Target sequence (minor capsid protein): MKARVTVRFNGNFHKKRIKQAVKKSVEIVTIQAAKDSNKYIAKDTGATESSVWSASNFPLGRIVWSTKYAAAIYFGTQSLRRDKNPLASHLWFEVAKKNNLEKWLRITKNAIKSNL

Starting binder sequence: QSEARIENGSVVFLNYSMLAMILDDPKRRKEFLKEFAEEKKKKGEKVPSKEQFAKYFREFAAELKAEN

Here is the predicted structure of the unmutated complex.
């Protein structure tokens, strides 16, 4: 695609459609990232994993794990146990991203395509 | 890449970087635009240039940051 001269009316139409498609893709991939991240959370009662669904704002790309000790375990100021989840890790979003990045990028691309 | 924050003991992540990663990698960008160009030719619509796409992404990212 080379540099373009576009009619401003047409550019505003494309901008609006692209923004809407991007917003939808953010919601979709953010939900998937939450699912993939939960695989690496130290399990006790399951409360931390479950909190992501009510505390997050997926349309805004915001993932929140809202239990009292979530941040301490995430950043490693509190130790974690692996007896109920041998995949448990500190920084569980980053572990999920490392393991799933190409999937998340593919989901983003496909969601934009589907919503234009 | 991604940014995690602490808010009242919660872990908060802002997931707006995936589109930037697609647009900043020439191979991913080329593949992405090829699929759109083929489909839009059938409909007579044009795909925005990478410069227009990057401009719209920056505006959208700024809106998300201002809200959060």
């Amino acid at each position: 695609m080379k540099a373009r001269v576009t009619v401003r009316f047409n550019g505003n139409f494309h901008k609006k459609r692209i923004k809407q498609a991007v917003k939808k893709s953010v919601e979709i991939v953010t939900i998937q990232a939450a699912k993939d991240s939960n695989k690496y959370i130290a399990k006790d009662t399951g409360a931390t994993e479950s909190s992501v669904w009510s505390a997050s704002n997926f349309p805004l790309g915001r993932i929140v794990w809202s239990t009292k000790y979530a941040a301490a375990i995430y950043f490693g100021t509190q130790s974690l146990r692996r007896d109920k989840n041998p995949l448990a890790s500190h920084l569980w979003f980053e572990v999920a991203k490392k393991n799933n990045l190409e999937k998340w990028l593919r989901i983003t691309k496909n969601a934009i395509k589907s919503n234009l | 890449q991604s940014e995690a924050r602490i808010e009242n003991g919660s872990v908060v992540f802002l997931n707006y970087s995936m589109l930037a990663m697609i647009l900043d990698d020439p191979k991913r960008r080329k593949e992405f635009l090829k699929e759109f160009a083929e489909e839009k030719k059938k409909k007579g619509e044009k795909v925005p240039s990478k410069e227009q796409f990057a401009k719209y992404f920056r505006e959208f990212a700024a809106e998300l940051k201002a809200e959060n």

The site combines an exposed strand, target Arg62 to Trp65, with helices whose hydrophobic side chains are bordered by charged ones. The 68-residue minibinder pairs its second strand with the target strand and lays three helices against the helical surface. All structures and binding effects here are computed, with no experimental measurement behind them. Each step starts from the running best, initially the sequence above.

## Step 1: Position 63

What does Glu63Lys, a charge reversal in the binder's third helix, do?

Predicted affinity is about the same, and the swap is not kept. Glu63 forms a salt bridge with target Lys19, whereas lysine finds no steady partner. That bridge appears to contribute little.

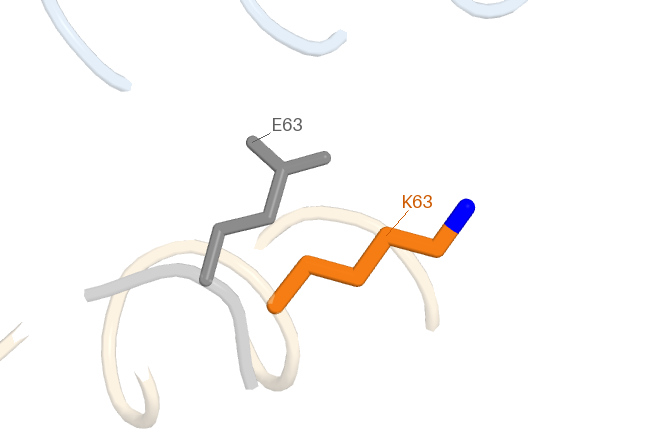
Glu63Lys, with the old binder overlaid on the new pose, the old side chain gray and the new orange; target residues, blue in other close-ups, are too distant to appear. Only one of the repeated predictions is pictured each time, with dashes for its possible hydrogen bonds; the text goes by what most predictions agree on, which may be fewer bonds.

## Step 2: Positions 2 and 53

How does the binder fare with Ser2His in its opening loop and Phe53Tyr in its third helix?

Modelled affinity hardly moves, so neither is retained. Like serine, His2 touches target Phe93, and it adds packing and a hydrogen bond with target Lys97. Tyr53 preserves the contact with target Ile18. Elsewhere, binder Asn15 loses its hydrogen bond to target Thr30, so gains and losses may cancel.

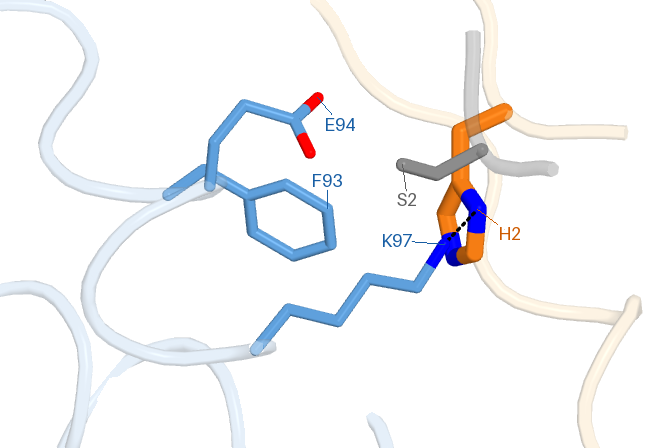
Ser2His beside target Phe93, Glu94 and Lys97.

## Step 3: Position 60

What follows from Phe60Met in the binder's third helix?

The running best stands, with predicted affinity essentially level. Methionine keeps the ring's contacts with target Lys19 and Val22 but loses target Lys23. A flexible hydrophobic chain seems an adequate substitute.

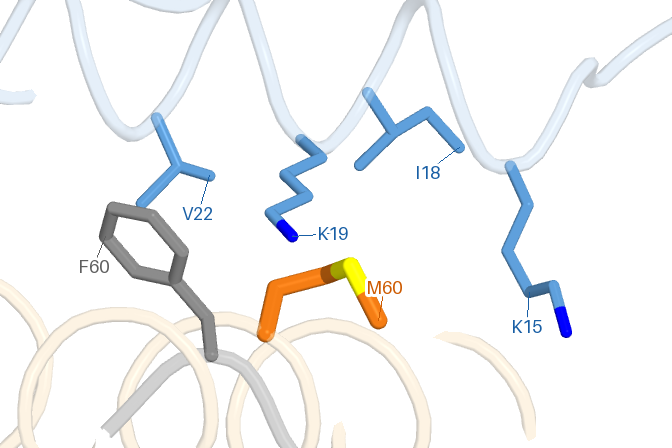
Phe60Met, old binder overlaid on the new pose, with target Lys15, Ile18, Lys19 and Val22.

## Step 4: Position 15

What happens with Asn15Phe, in the loop after the binder's second strand?

Computed affinity is similar, and asparagine stays. The backbone hydrogen bond to target Gly61 survives, while the hydrogen bond to target Thr30 gives way to packing against target Val29, Thr30, Ala33, Ile63, Phe93 and Trp104. The added hydrophobic contact may merely compensate for the lost polar one.

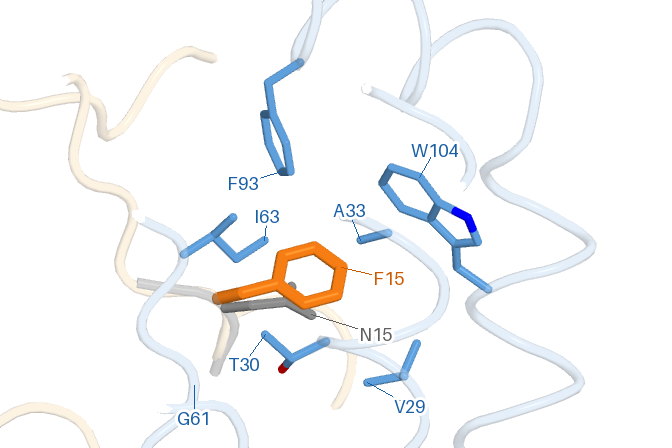
Asn15Phe among target Val29, Thr30, Ala33, Gly61, Ile63, Phe93 and Trp104.

## Step 5: Position 19

How does Leu19Ser in the first helix affect the binder?

Predicted affinity is lower, and the swap is dropped. Leucine rests against target Val22, a hydrophobic contact that small, polar serine probably cannot replace. The variant cannot be placed reliably on the target, so this explanation is tentative.

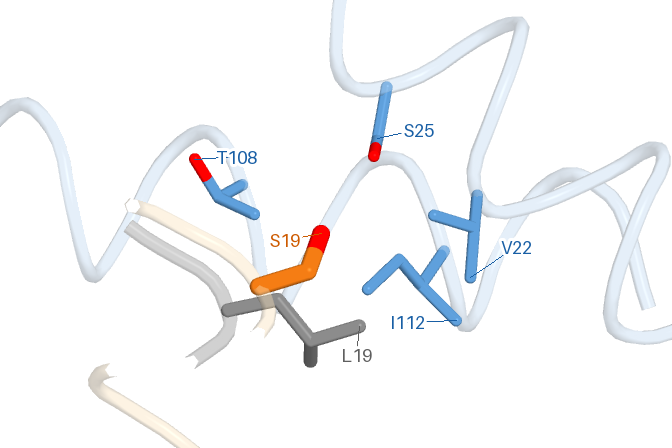
Leu19Ser with target Val22, Ser25, Thr108 and Ile112.

## Step 6: Position 13

What comes of Phe13Ile in the binder's second strand?

Predicted affinity is higher, making this the running best. Both residues pair with the backbone of target Ile63 and lie against target Ile63 and Phe93. Isoleucine branches near the backbone and favors strands, which may help here.

Other contacts shift too. Binder Glu3 and Ala4 gain contacts among target Phe93, Glu94 and Tyr74, while binder Met18 leaves target Val29 and salt bridges to target Lys109 and Arg17 disappear. The benefit therefore need not be local.

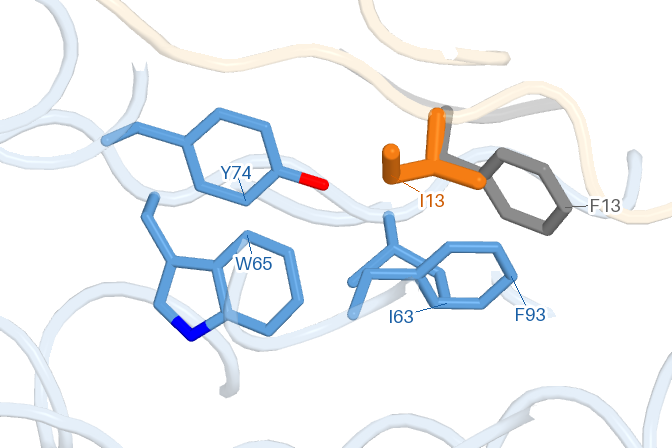
Phe13Ile beside target Ile63, Trp65, Tyr74 and Phe93.

## Step 7: Position 45

What does Glu45Tyr do in the loop after the binder's second helix?

It leaves expected affinity about where it was and is set aside. Glutamate now only grazes target Leu116, and tyrosine only grazes target Arg17 and Leu116. The ring apparently finds little surface to cover.

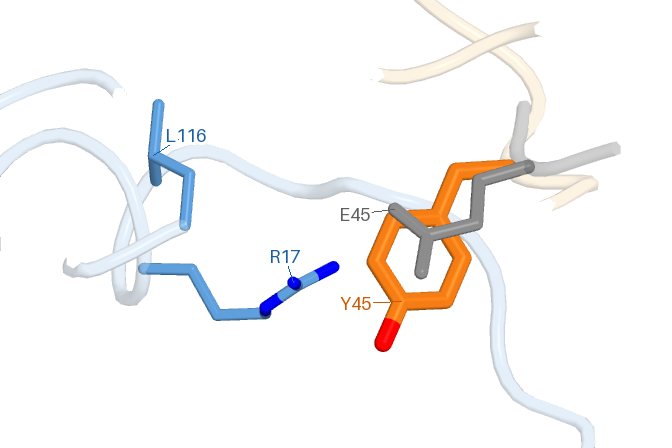
Glu45Tyr near target Arg17 and Leu116.

## Step 8: Position 36

How does the binder respond to Phe36Val in its second helix?

Modelled affinity is higher, and Val36 joins Ile13 in the running best. Phenylalanine contacts target Leu116, while valine contacts both that residue and target Lys113. Binder Glu3 loses its packing against target Phe93. The smaller hydrophobic side chain may let the helices settle together more comfortably.

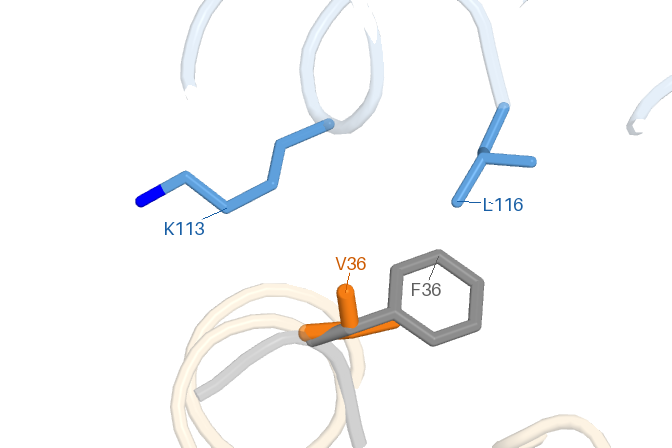
Phe36Val beside target Lys113 and Leu116.

## Step 9: Positions 1 and 10

What results from Gln1Trp at the binder's tip together with Ser10Phe in its second strand?

The pair gives lower predicted affinity and is discarded. Glutamine scarcely reaches target Glu94, whereas tryptophan lies against target Thr30, Ala33, Ile63, Phe93 and Trp104. Phe10 keeps target Ser66 and adds target Val64 and Thr67.

However, binder Ile13, Asn15 and Tyr16 lose packing against target Ile63, Thr30 and Val26, respectively. The new bulk may displace useful contacts, though neither swap can be blamed alone.

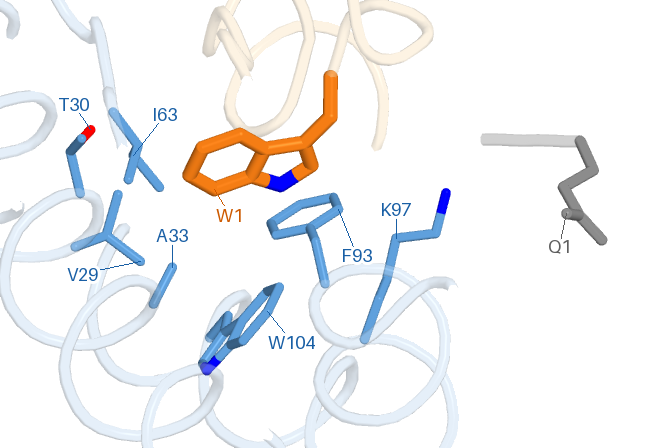
Gln1Trp, old binder overlaid on the new pose, with target residues including Thr30, Ile63, Phe93 and Trp104.

## Step 10: Position 11

What is the effect of Val11Leu in the binder's second strand?

There is no clear change in computed affinity, so valine remains. Leucine preserves backbone pairing with target Trp65 and trades target Ala70 for Phe75 and Trp92. Meanwhile, binder Gly9 loses its backbone hydrogen bond to target Ala71, and binder Val12 and Leu14 leave target Arg62, possibly offsetting the added aromatic contacts.

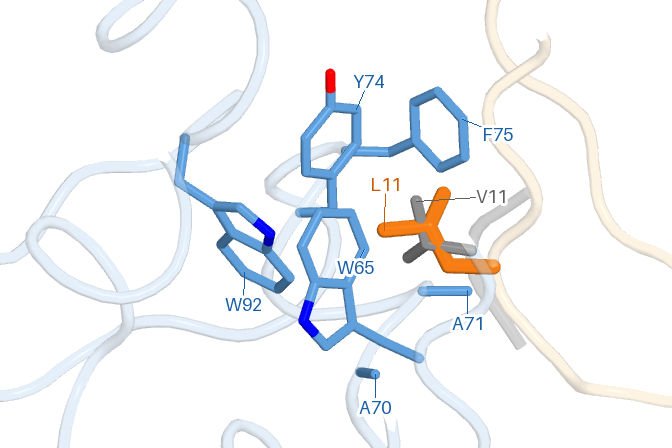
Val11Leu among target Trp65, Ala70, Ala71, Tyr74, Phe75 and Trp92.

## Step 11: Positions 18 and 39

How do Met18Val in the binder's first helix and Glu39Thr in its second play out?

Predicted affinity is lower, and neither carries forward. Methionine spans target Lys97, Leu101, Trp104, Leu105 and Thr108, while the shorter valine misses Lys97 and Leu101. Binder Leu19 also loses target Val26. Position 39 only brushes target Lys113 either way, so lost reach at 18 is the likelier cause, although the swaps are not separated.

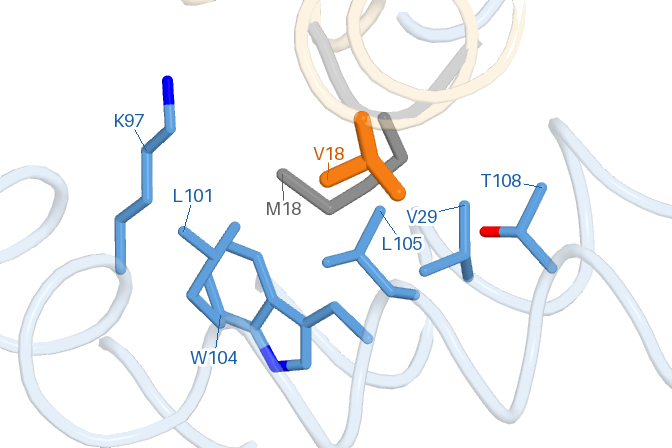
Met18Val with target Val29, Lys97, Leu101, Trp104, Leu105 and Thr108.

## Step 12: Position 53

Where does Phe53Leu in the third helix leave the binder?

With higher predicted affinity, it becomes the running best. Phenylalanine contacts target Ile18 and Leu116, yet leucine only skims Ile18, so local contacts do not explain the gain.

Among other gains and losses, binder Tyr16, Met18 and Arg28 pick up target Gly61, Val29 and Leu105, respectively. Removing the ring, which tyrosine retained in step 2, may let the helices reseat.

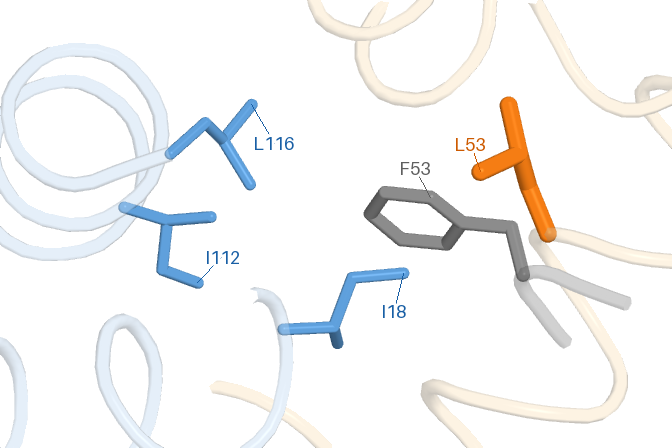
Phe53Leu near target Ile18, Ile112 and Leu116.

## Step 13: Positions 2 and 22

What happens when Ser2Tyr in the binder's opening loop accompanies Ile22Glu in its first helix?

Modelled affinity is far lower, and both are dropped. Tyr2 turns serine's glancing contacts into packing against target Phe93, Glu94 and Lys97, with a hydrogen bond to Glu94, but binder Glu3 and Ala4 lose contacts. Ile22 sits against target Leu105, Thr108 and Lys109, whereas glutamate hardly reaches Leu105.

Putting a charge on this largely nonpolar patch is plausibly the main cost, though that swap is not tested alone.

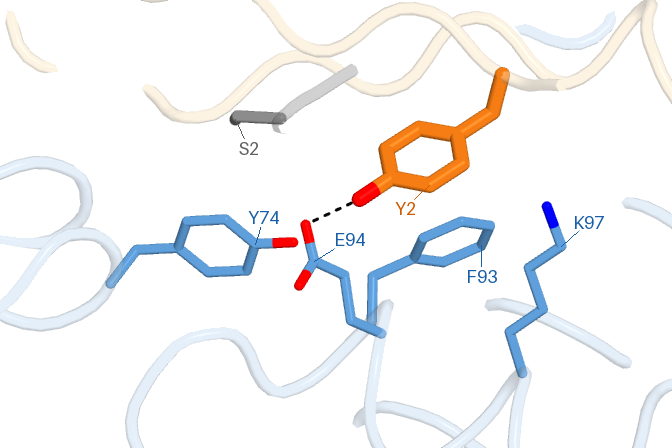
Ser2Tyr, old binder overlaid on the new pose, with target Tyr74, Phe93, Glu94 and Lys97.

## Step 14: Position 10

What does Ser10Asn bring to the binder's second strand?

Expected affinity holds roughly steady, and serine stays. Asparagine keeps the contact with target Ser66 and adds target Val64. A polar amide presumably gains little from touching valine.

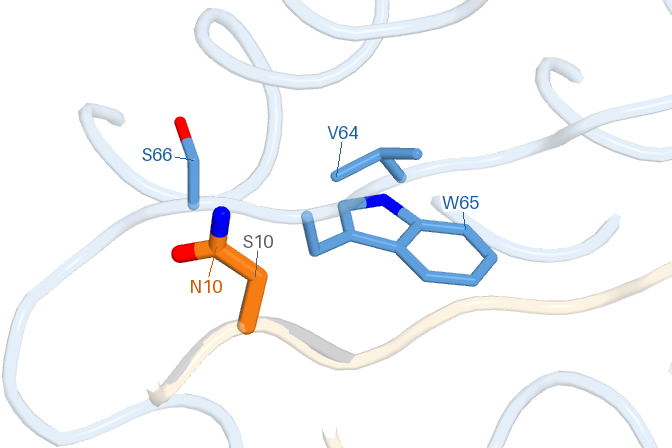
Ser10Asn beside target Val64, Trp65 and Ser66.

## Step 15: Position 55

How does Lys55Gln in the binder's third helix turn out?

Predicted affinity is much the same, leaving the running best in place. Neither side chain steadily contacts the target, which probably explains the indifference. Binder Glu3 loses a backbone hydrogen bond to target Glu94 without evident cost.

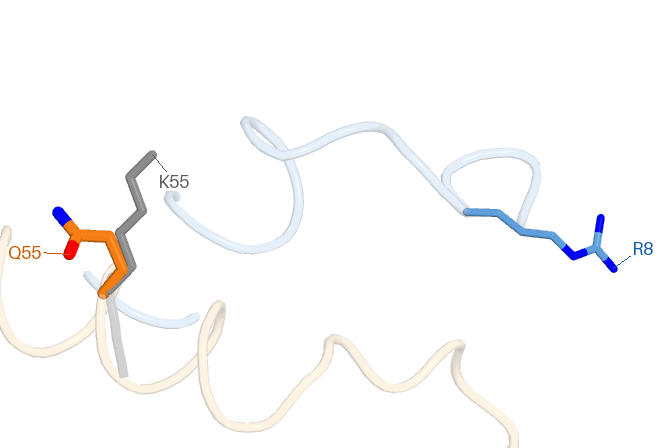
Lys55Gln with target Arg8.

## Step 16: Positions 11 and 40

What does Val11Leu in the binder's second strand do alongside Lys40Ile in its second helix?

Together they give higher predicted affinity, and both are kept. Leu11 again trades target Ala70 for Phe75 and Trp92, while binder Ile13 gains target Trp65 and Tyr74. Lys40 packs and hydrogen-bonds with target His14 but lies near the like-charged target Arg17. Isoleucine removes that charge and only brushes target His14 and Leu116.

Since Val11Leu alone was neutral in step 10, relief of repulsion may matter. The binder has also changed at position 53 since then, so the credit remains uncertain.

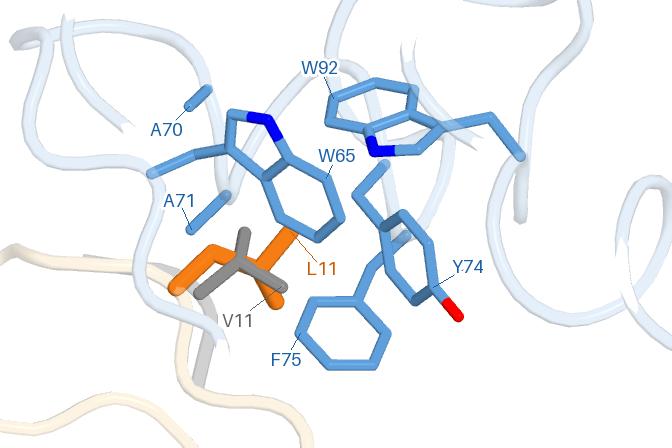
Val11Leu with target Trp65, Ala70, Ala71, Tyr74, Phe75 and Trp92.

## What the target favors

The overall best carries Val11Leu, Phe13Ile, Phe36Val, Lys40Ile and Phe53Leu. Its predicted affinity is far higher than the starting binder's, and its interface is modelled with confidence.

Final binder sequence: QSEARIENGSLVILNYSMLAMILDDPKRRKEFLKEVAEEIKKKGEKVPSKEQLAKYFREFAAELKAEN

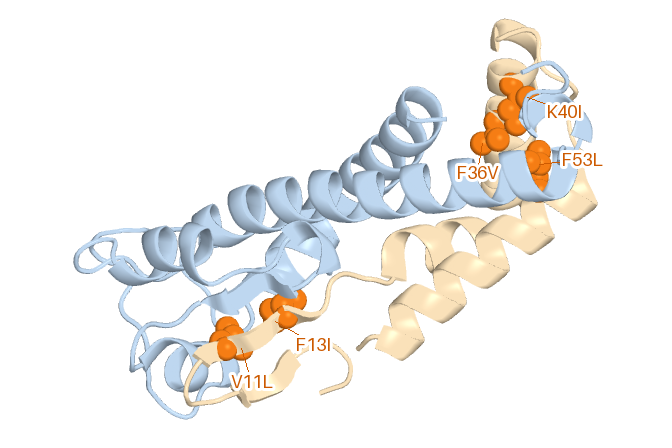
The final complex, with the target pale blue, the binder pale orange and side chains that differ from the start as orange spheres.

The predictions favor a binder strand paired with target Ile63 and Trp65, with aliphatic side chains at binder positions 11 and 13 facing the aromatic cluster around target Tyr74. In the first helix they favor hydrophobic residues with enough reach: Met18 against target Leu101 and Trp104, Leu19 against target Val22, and Ile22 against target Leu105 and Thr108. Binder positions 36 and 53 do better with smaller aliphatic residues than with phenylalanine, and uncharged Ile40 is favored alongside Leu11. Binder position 60 accepts phenylalanine or methionine, while the charge changes tried at 45, 55 and 63 matter little.

The predictions argue against shortening the first helix's hydrophobic side chains or making them polar, though the evidence at 18 and 22 comes from paired swaps. They also give no reason to add aromatic bulk at binder positions 1, 2, 10 or 15, where the variants make extra contacts without higher predicted affinity.